Side-chain substitutions in an antibody Fv designed against a DUF192 protein

The target is a DUF192 domain-containing protein from Acidobacteriota: MKVSVRNQTRNAVLGDAVEVADTSEKRRVGLLKHVRLEPGSGLWITPCESVHTFFMKFPIDLVYIDKKRKVRKVRNAVPAWRLSACLTAHSILELPAGTAKKTGTQAGDELLIETLS

The starting design is an antibody Fv with these heavy-chain and light-chain variable domains: VH: EVQLLESGGGLVQPGGSLRLSCAASGFTFSGYDMSWVRQAPGKGLEWVSSIDDGLGDPYYADSVKGRFTISRDNSKNTLYLQMNSLRAEDTAVYYCARDDIGDLDSPDDGLVWGQGTTVTVSS VL: QAVLTQPASLSASPGASASLTCTLRSGIDVGFKIIYWYQQKPGSPPQYLLRYFPFPPKQQGSGVPSRFSGSKDASANAGILLISGLQSEDEADYYCMIIANSQYVFGGGTKLTVL

In silico complex, binder last:
Amino acid sequence: MKVSVRNQTRNAVLGDAVEVADTSEKRRVGLLKHVRLEPGSGLWITPCESVHTFFMKFPIDLVYIDKKRKVRKVRNAVPAWRLSACLTAHSILELPAGTAKKTGTQAGDELLIETLS
Amino acid sequence: EVQLLESGGGLVQPGGSLRLSCAASGFTFSGYDMSWVRQAPGKGLEWVSSIDDGLGDPYYADSVKGRFTISRDNSKNTLYLQMNSLRAEDTAVYYCARDDIGDLDSPDDGLVWGQGTTVTVSS
Amino acid sequence: QAVLTQPASLSASPGASASLTCTLRSGIDVGFKIIYWYQQKPGSPPQYLLRYFPFPPKQQGSGVPSRFSGSKDASANAGILLISGLQSEDEADYYCMIIANSQYVFGGGTKLTVL
Repeated sequence: MKVSVRNQTRNAVLGDAVEVADTSEKRRVGLLKHVRLEPGSGLWITPCESVHTFFMKFPIDLVYIDKKRKVRKVRNAVPAWRLSACLTAHSILELPAGTAKKTGTQAGDELLIETLS
Repeated sequence: EVQLLESGGGLVQPGGSLRLSCAASGFTFSGYDMSWVRQAPGKGLEWVSSIDDGLGDPYYADSVKGRFTISRDNSKNTLYLQMNSLRAEDTAVYYCARDDIGDLDSPDDGLVWGQGTTVTVSS
Repeated sequence: QAVLTQPASLSASPGASASLTCTLRSGIDVGFKIIYWYQQKPGSPPQYLLRYFPFPPKQQGSGVPSRFSGSKDASANAGILLISGLQSEDEADYYCMIIANSQYVFGGGTKLTVL
């Protein structure tokens, strides 16, 4: 299942082909099968307040969001072999490194996440 | 060196109010989430409340919602807990904690605790 | 059912090992949780010991001896704090903690006695 993710506060697209990891298997696999993320792609992990980049082959942006889709924390260009968590997060967006910086995405921004059919 | 110094505890009657303060030093206060954790006499640890570093959004345990208010003053490096409608079960040592959780490269990726201040709610 | 369950007490001899368990409630999978551990000696505030999630990076707090380590038992849905080579100063209360539903949740604590 794929979703589009828009930063409504900044009027910017974060991704238009973001995959959803909403089962235990999908959340466990994450991005481990990927060798890179194309622009517009990513992974939305839900529910989730912590994530790891163990065995990753590329850096990613981490965007933590709460139940109301408000950004709680942004970690730019997180390298492989890191563990990250956010108390107030309900889910995590994993996006190509540089996406948050390019769009000006920061804590307090409100996101719109829509299922693609 | 990180220091967290709690104050404002004391004896209060049920239904009363207290305001706790936590003076912080040795780190950039505005860059950290902050928490209150309490421990009733002879009992375990119970998270009470947290406040984030950015927007100052508060979060509360169900047991204190509507009665306690967490706040921070970044210009004074001080965390507060306003406790209203106090009950006997609120009797505890209250710890201020700096929230380091989520930093992969920090050896102190847990709560950093103050010394605590004692609140006693009794007739 | 409590979110985290710890045995109330545990005894072990000096030089032995102690295995302190922290069992998560049904519906919370230990495989997706970072388990934080705190030590509290009588009359003192708690101190952070370590966090556990499989694989690097470094999990121990600064100044924490290497004889303290963490693991998980997936079949029991539990985090484990292992203390090897027990010393008398290890006698303390030990608490586990996780993040669940935007809250920090502590276990009830285990009193470790070194006899």

Residues are numbered sequentially along each chain, not by an antibody convention. All structures and binding outcomes here are computed rather than measured.

The site has a basic patch, including target Lys70, Arg72, Lys73, Arg75 and Arg82, that faces the heavy chain. The light chain covers a more hydrophobic surface formed by target His52, Phe54, Phe55, Leu83 and Leu87, and also reaches Glu49 and a helix bearing Ser24, Arg27 and Arg28. Each mutant is made from and compared with the parent, the best design at that point.

1. Heavy-chain D52P, D57I and L104H together put the mutant far behind the parent in the prediction. In the parent, heavy-chain Asp52 forms a salt bridge with target Arg72, and Asp57 pairs with target Lys70 and Arg72. Pro52 makes no lasting contact, while Ile57 lies against Arg72 and hydrogen-bonds to it through the backbone. Heavy-chain Leu104 rests on target Arg82 and Ser84, whereas the histidine meets Arg75, Val78 and Arg82. Lost charge pairing is a plausible cause, although the substitutions cannot be judged separately.

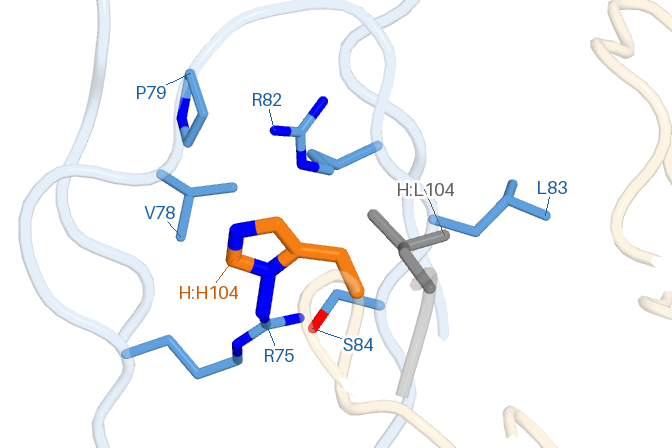
Heavy-chain L104H, with the old side chain in gray, the new one in orange, and target residues including Arg75, Val78 and Arg82 in blue. The close-ups each come from a single predicted structure, whose polar contacts are dashed; the text goes by what most predictions agree on, which may be fewer bonds.

2. Heavy-chain G102W with light-chain P56W and Y104I is strongly disfavored by the calculation. In the parent, the backbone of heavy-chain Gly102 hydrogen-bonds to target Arg75, light-chain Pro56 grazes target Phe54 and Trp81, and light-chain Tyr104 covers target Leu87. The mutant cannot be placed reliably on the target, so its contacts offer no explanation. The bulky tryptophans may be hard to accommodate.

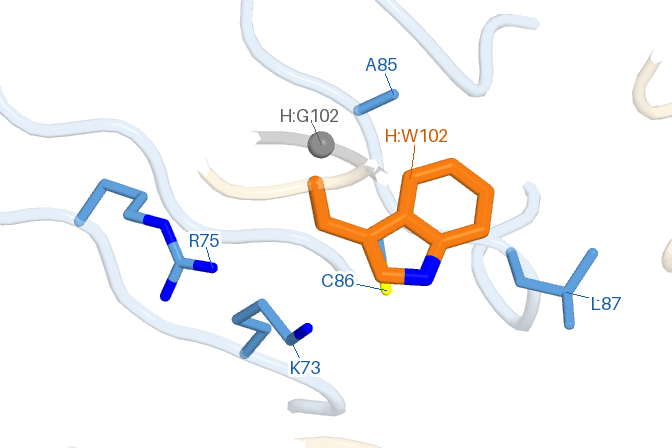
Heavy-chain G102W, shown with target Lys73, Arg75 and Ala85 to Leu87.

3. Combining heavy-chain G102D with light-chain S102K is predicted to weaken binding greatly. An acid replaces the glycine that bonds to target Arg75, and a long cation replaces a serine at the fringe of target Leu87, Thr88 and Ala89. An aspartate near the basic patch is chemically reasonable, but the modelled complex is too uncertain to show what either new residue does.

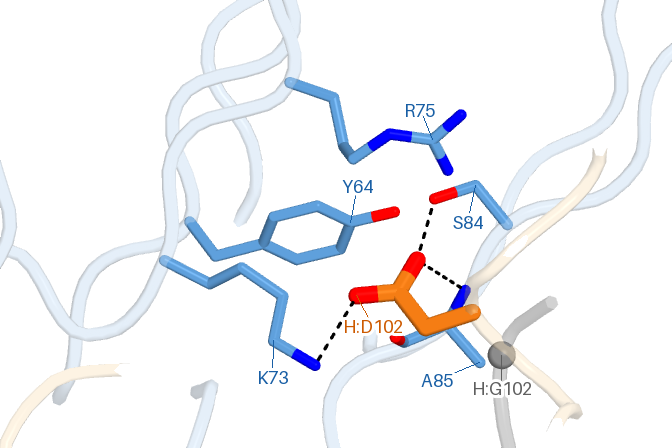
Heavy-chain G102D, shown with target Lys73, Arg75, Ser84 and Ala85.

4. The mutant carrying heavy-chain G102M and light-chain F53W and F55L comes out far behind in the prediction. Heavy-chain Met102 loses the backbone hydrogen bond to target Arg75 and only brushes Arg75, Ala85 and Cys86. Light-chain Trp53 retains contact with target His52, Phe54 and Leu83 and adds Ser50, while light-chain Leu55 keeps target Phe54 but trades Phe55 for His52. The rearranged packing may be too little to offset the lost hydrogen bond.

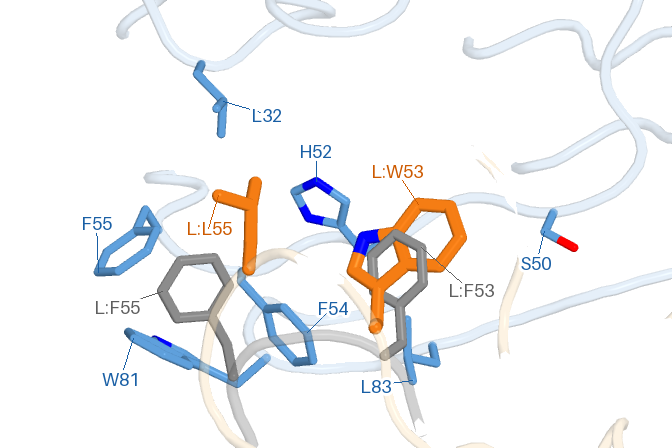
Light-chain F53W and F55L, with target Ser50, His52, Phe54, Phe55 and Leu83.

5. Light-chain I34E, R51Y and P56W make a mutant that the calculation strongly disfavors. In the parent, light-chain Ile34 touches target Ser50 and Leu83, the framework residue Arg51 also leans on Leu83, and Pro56 is peripheral. A carboxylate beside a leucine could be costly, because it would shed water without gaining a partner. This remains conjecture, as no dependable binding geometry emerges.

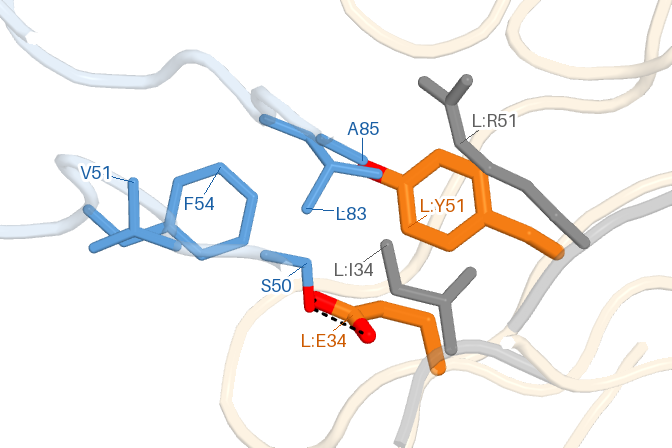
Light-chain I34E and R51Y, with target Ser50, Val51, Phe54 and Leu83.

6. Heavy-chain D57K with light-chain Y104W is predicted to weaken binding sharply. The first substitution reverses a charge that pairs with target Lys70 and Arg72, and the second enlarges the ring lying on target Leu87. Repulsion from the basic patch is a reasonable inference, and mutant 1 also lacks this aspartate, but the position of the Fv is too uncertain to confirm it.

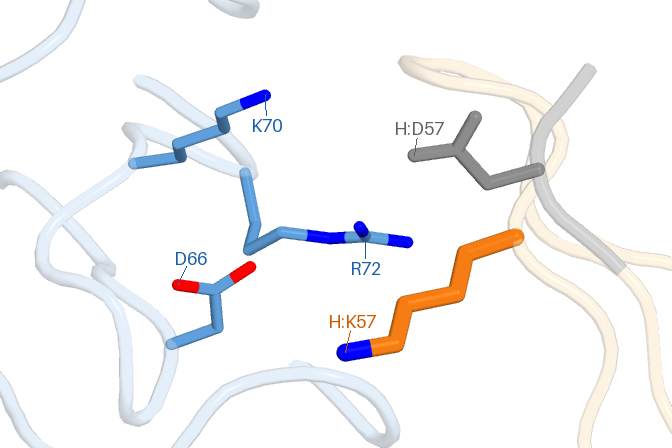
Heavy-chain D57K, with target Asp66, Lys70 and Arg72.

7. With heavy-chain G102R and light-chain F53Y and F55I, the mutant falls behind in the prediction. Heavy-chain Arg102 gives up the backbone bond to target Arg75 and lies against target Lys73, bringing like charges together. Light-chain Ile55 preserves packing with target Phe54 and Phe55. Light-chain Tyr53 keeps target His52 and Leu83, but both it and light-chain Pro57 lose target Phe54. Repulsion and thinner packing may both contribute.

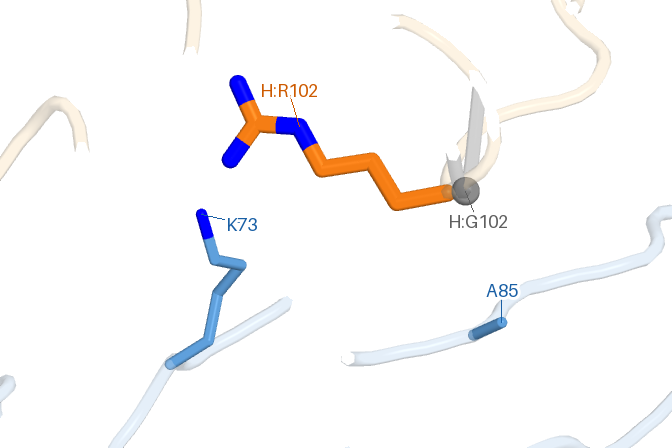
Heavy-chain G102R, with target Lys73 and Ala85.

8. Light-chain I99W and S102G are heavily disfavored by the calculation, and the starting design remains the parent. Light-chain Ile99 fits against target Glu49 and Leu87, while Ser102 skims the loop around Leu87. Tryptophan might crowd this spot and glycine might loosen CDR-L3, but there is no trustworthy model of the complex in which to check either idea.

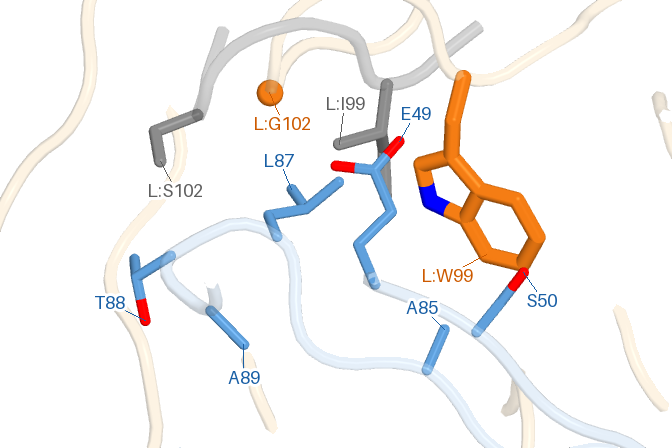
Light-chain I99W and S102G, with target Glu49, Leu87, Thr88 and Ala89.

9. Heavy-chain I101L and G102D with light-chain P54V come out far ahead in the prediction, and this mutant becomes the parent. Heavy-chain Ile101 hardly reaches target Ala85, whereas Leu101 packs against Ala85 and Cys86 and makes a main-chain hydrogen bond with the Ala85 backbone. Heavy-chain Asp102 replaces the glycine's backbone bond with salt bridges to target Lys73 and Arg75 and a hydrogen bond to Ser84. The unchanged heavy-chain Asp103 now lies against target Leu83 and bonds to it backbone to backbone. Light-chain Val54 engages target His52 and Phe54, where proline only grazes Phe54, and light-chain Phe53 gains target Ser50. These gains apparently outweigh the contacts lost between heavy-chain Asp57 and target Lys70, light-chain Ile34 and target Leu83, and light-chain Pro57 and target Phe54. G102D also occurs in mutant 3, with the opposite outcome, so the accompanying substitutions matter and the credit belongs to the combination.

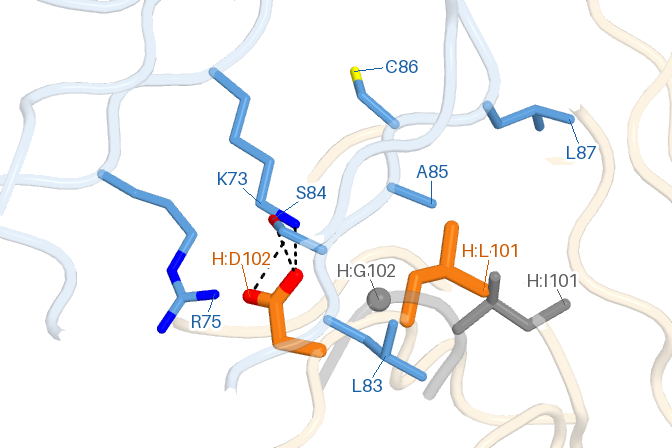
Heavy-chain G102D and I101L, with target Lys73, Arg75 and Leu83 to Leu87.

10. Adding heavy-chain L104D and light-chain F55V is predicted to strengthen binding, and both are carried into the new parent. Heavy-chain Leu104, by now in only marginal contact with target Arg75, becomes an aspartate that forms a salt bridge with it. Light-chain Val55 loses the phenylalanine's contact with target Trp81 but still covers target Phe54 and Phe55. The added charge pair is a likely source of the gain, though neither substitution is tested alone.

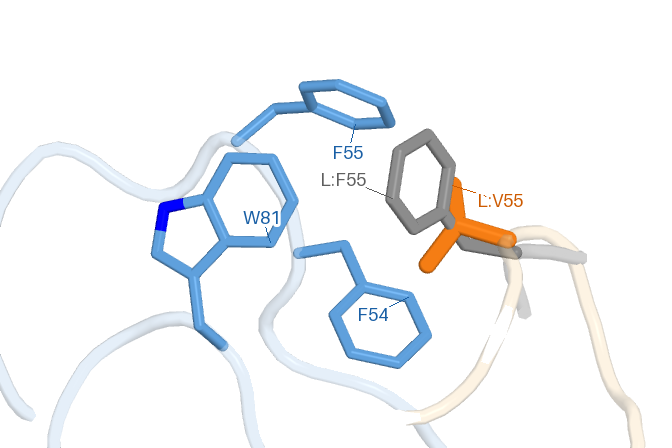
Light-chain F55V, with target Phe54, Phe55 and Trp81.

11. Heavy-chain S50T and L55N with light-chain F32W are disfavored by the calculation. Heavy-chain Thr50 settles against target Leu87, which serine scarcely reaches, but Asn55 loses the leucine's contact with target Gly108. Light-chain Trp32 lies on the same target residues as phenylalanine: Ser24, Arg27 and Arg28. The larger ring thus finds no new partner, and the loss of nonpolar packing at Gly108 may tip the balance.

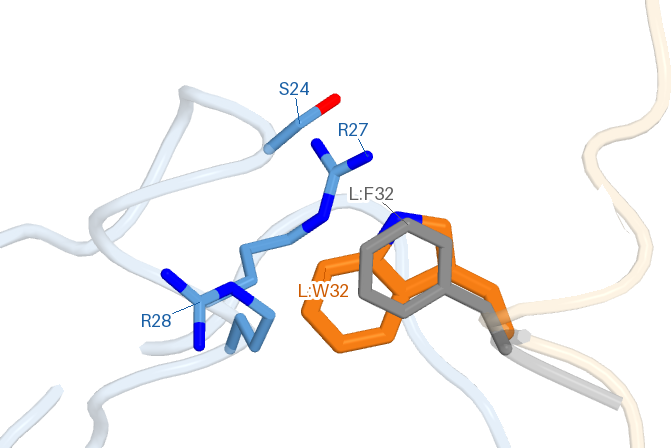
Light-chain F32W, with target Ser24, Arg27 and Arg28.

12. Heavy-chain D102E and the light-chain reversions V54P and V55F leave the mutant far behind in the prediction. Heavy-chain Glu102 keeps the salt bridge to target Lys73 but exchanges Arg75 and Ser84 for Ala85 and Cys86. Heavy-chain Leu101 loses its hold on those last residues, including its backbone bond, while heavy-chain Asp104 gains contact with target Arg82. Light-chain Pro54 disengages, and light-chain Phe55 has the same partners as valine. Glutamate's extra methylene appears to disturb the fit of CDR-H3 despite conserving charge, although the reversions may share the blame.

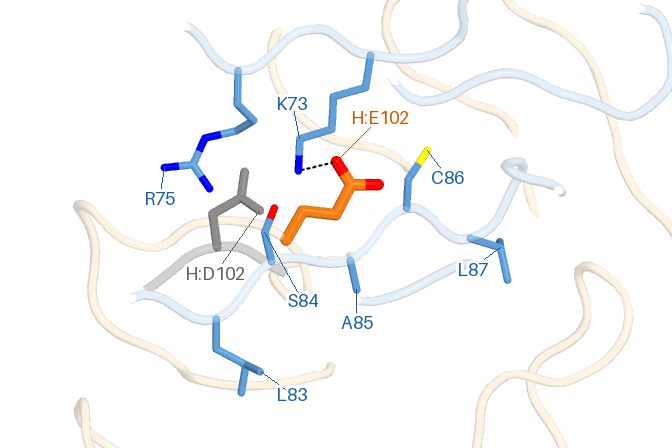
Heavy-chain D102E, with target Lys73, Arg75, Ser84, Ala85 and Cys86.

13. Heavy-chain L101M and D103W with light-chain Y104L come out behind in the prediction. Heavy-chain Met101 keeps the backbone bond and packing with target Ala85 but loses Cys86. Heavy-chain Trp103 still bonds to the backbone of target Leu83, and packs against target Phe54 in place of Arg82. Light-chain Leu104 stays on target Leu87, and heavy-chain Asp104 and Asp105 gain salt bridges to target Arg82. With gains as well as losses, the contacts do not clearly explain the result.

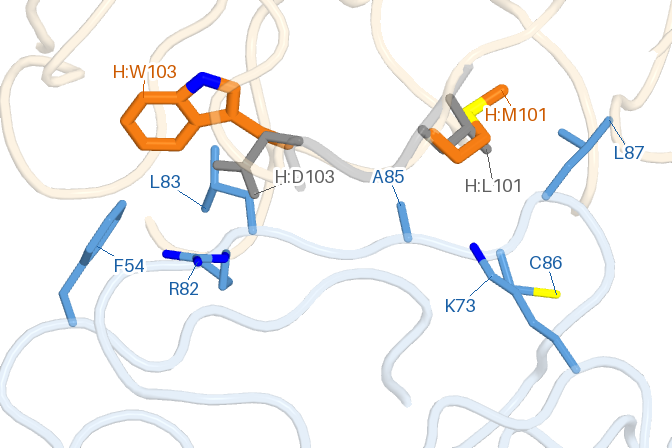
Heavy-chain L101M and D103W, with target Phe54, Arg82, Leu83, Ala85 and Cys86.

14. Heavy-chain D103G and D104T with light-chain V55D are predicted to weaken binding greatly. Heavy-chain Gly103 loses the packing with target Arg82 and Leu83 and the bond to the Leu83 backbone, and Thr104 loses the salt bridge to target Arg75. Nearby, heavy-chain Leu101 lets go of target Cys86, and Asp102 loses its bond to target Ser84 while gaining packing with Lys73. Light-chain Asp55 only skirts target Phe55, where valine covers Phe54 and Phe55. The mutant probably suffers at both the basic and the aromatic patch.

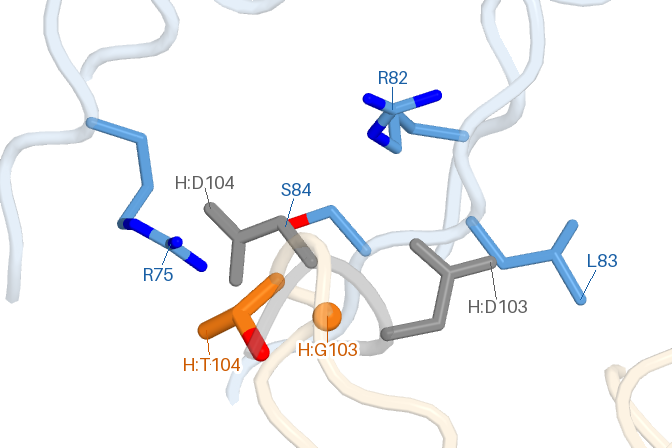
Heavy-chain D103G and D104T, with target Arg75, Arg82, Leu83 and Ser84.

The best design overall is mutant 10, which comes out far ahead of the starting design in the prediction. It carries heavy-chain I101L, G102D and L104D and light-chain P54V and F55V.

Its sequence is: VH: EVQLLESGGGLVQPGGSLRLSCAASGFTFSGYDMSWVRQAPGKGLEWVSSIDDGLGDPYYADSVKGRFTISRDNSKNTLYLQMNSLRAEDTAVYYCARDDLDDDDSPDDGLVWGQGTTVTVSS VL: QAVLTQPASLSASPGASASLTCTLRSGIDVGFKIIYWYQQKPGSPPQYLLRYFVVPPKQQGSGVPSRFSGSKDASANAGILLISGLQSEDEADYYCMIIANSQYVFGGGTKLTVL

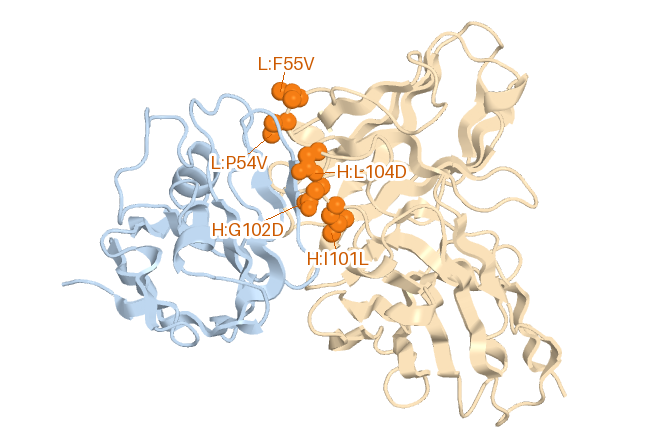
The whole final complex, with the target in pale blue, the binder in pale orange, and the side chains that differ from the start as orange spheres.

Against this target, the predictions favor acidic heavy-chain residues facing the basic patch. Heavy-chain Asp52 and Asp57 pair with target Arg72, supported by a hydrogen bond from heavy-chain Tyr59. In CDR-H3, Asp102 bridges target Lys73 and Arg75, and Asp104 also pairs with Arg75. Heavy-chain Leu101 and Asp103 hold that loop against the backbone of target Ala85 and Leu83, while heavy-chain Leu55 supplies a nonpolar contact at target Gly108.

On the light chain, the predictions favor mostly hydrophobic side chains of moderate size. Light-chain Phe53, Val54 and Val55 cover target His52, Phe54, Phe55 and Leu83; light-chain Ile99 and Tyr104 cover target Leu87; and light-chain Phe32 lies on the target helix. Light-chain Lys33 adds a salt bridge to target Glu49.

The disfavored mutants suggest avoiding positive charge or loss of acids opposite the basic patch, acids against the hydrophobic surface, and side chains longer than aspartate at heavy-chain position 102. Every mutant with an added tryptophan also falls behind. Because all substitutions are evaluated in groups, these predicted preferences are firmer for the combinations than for any single residue.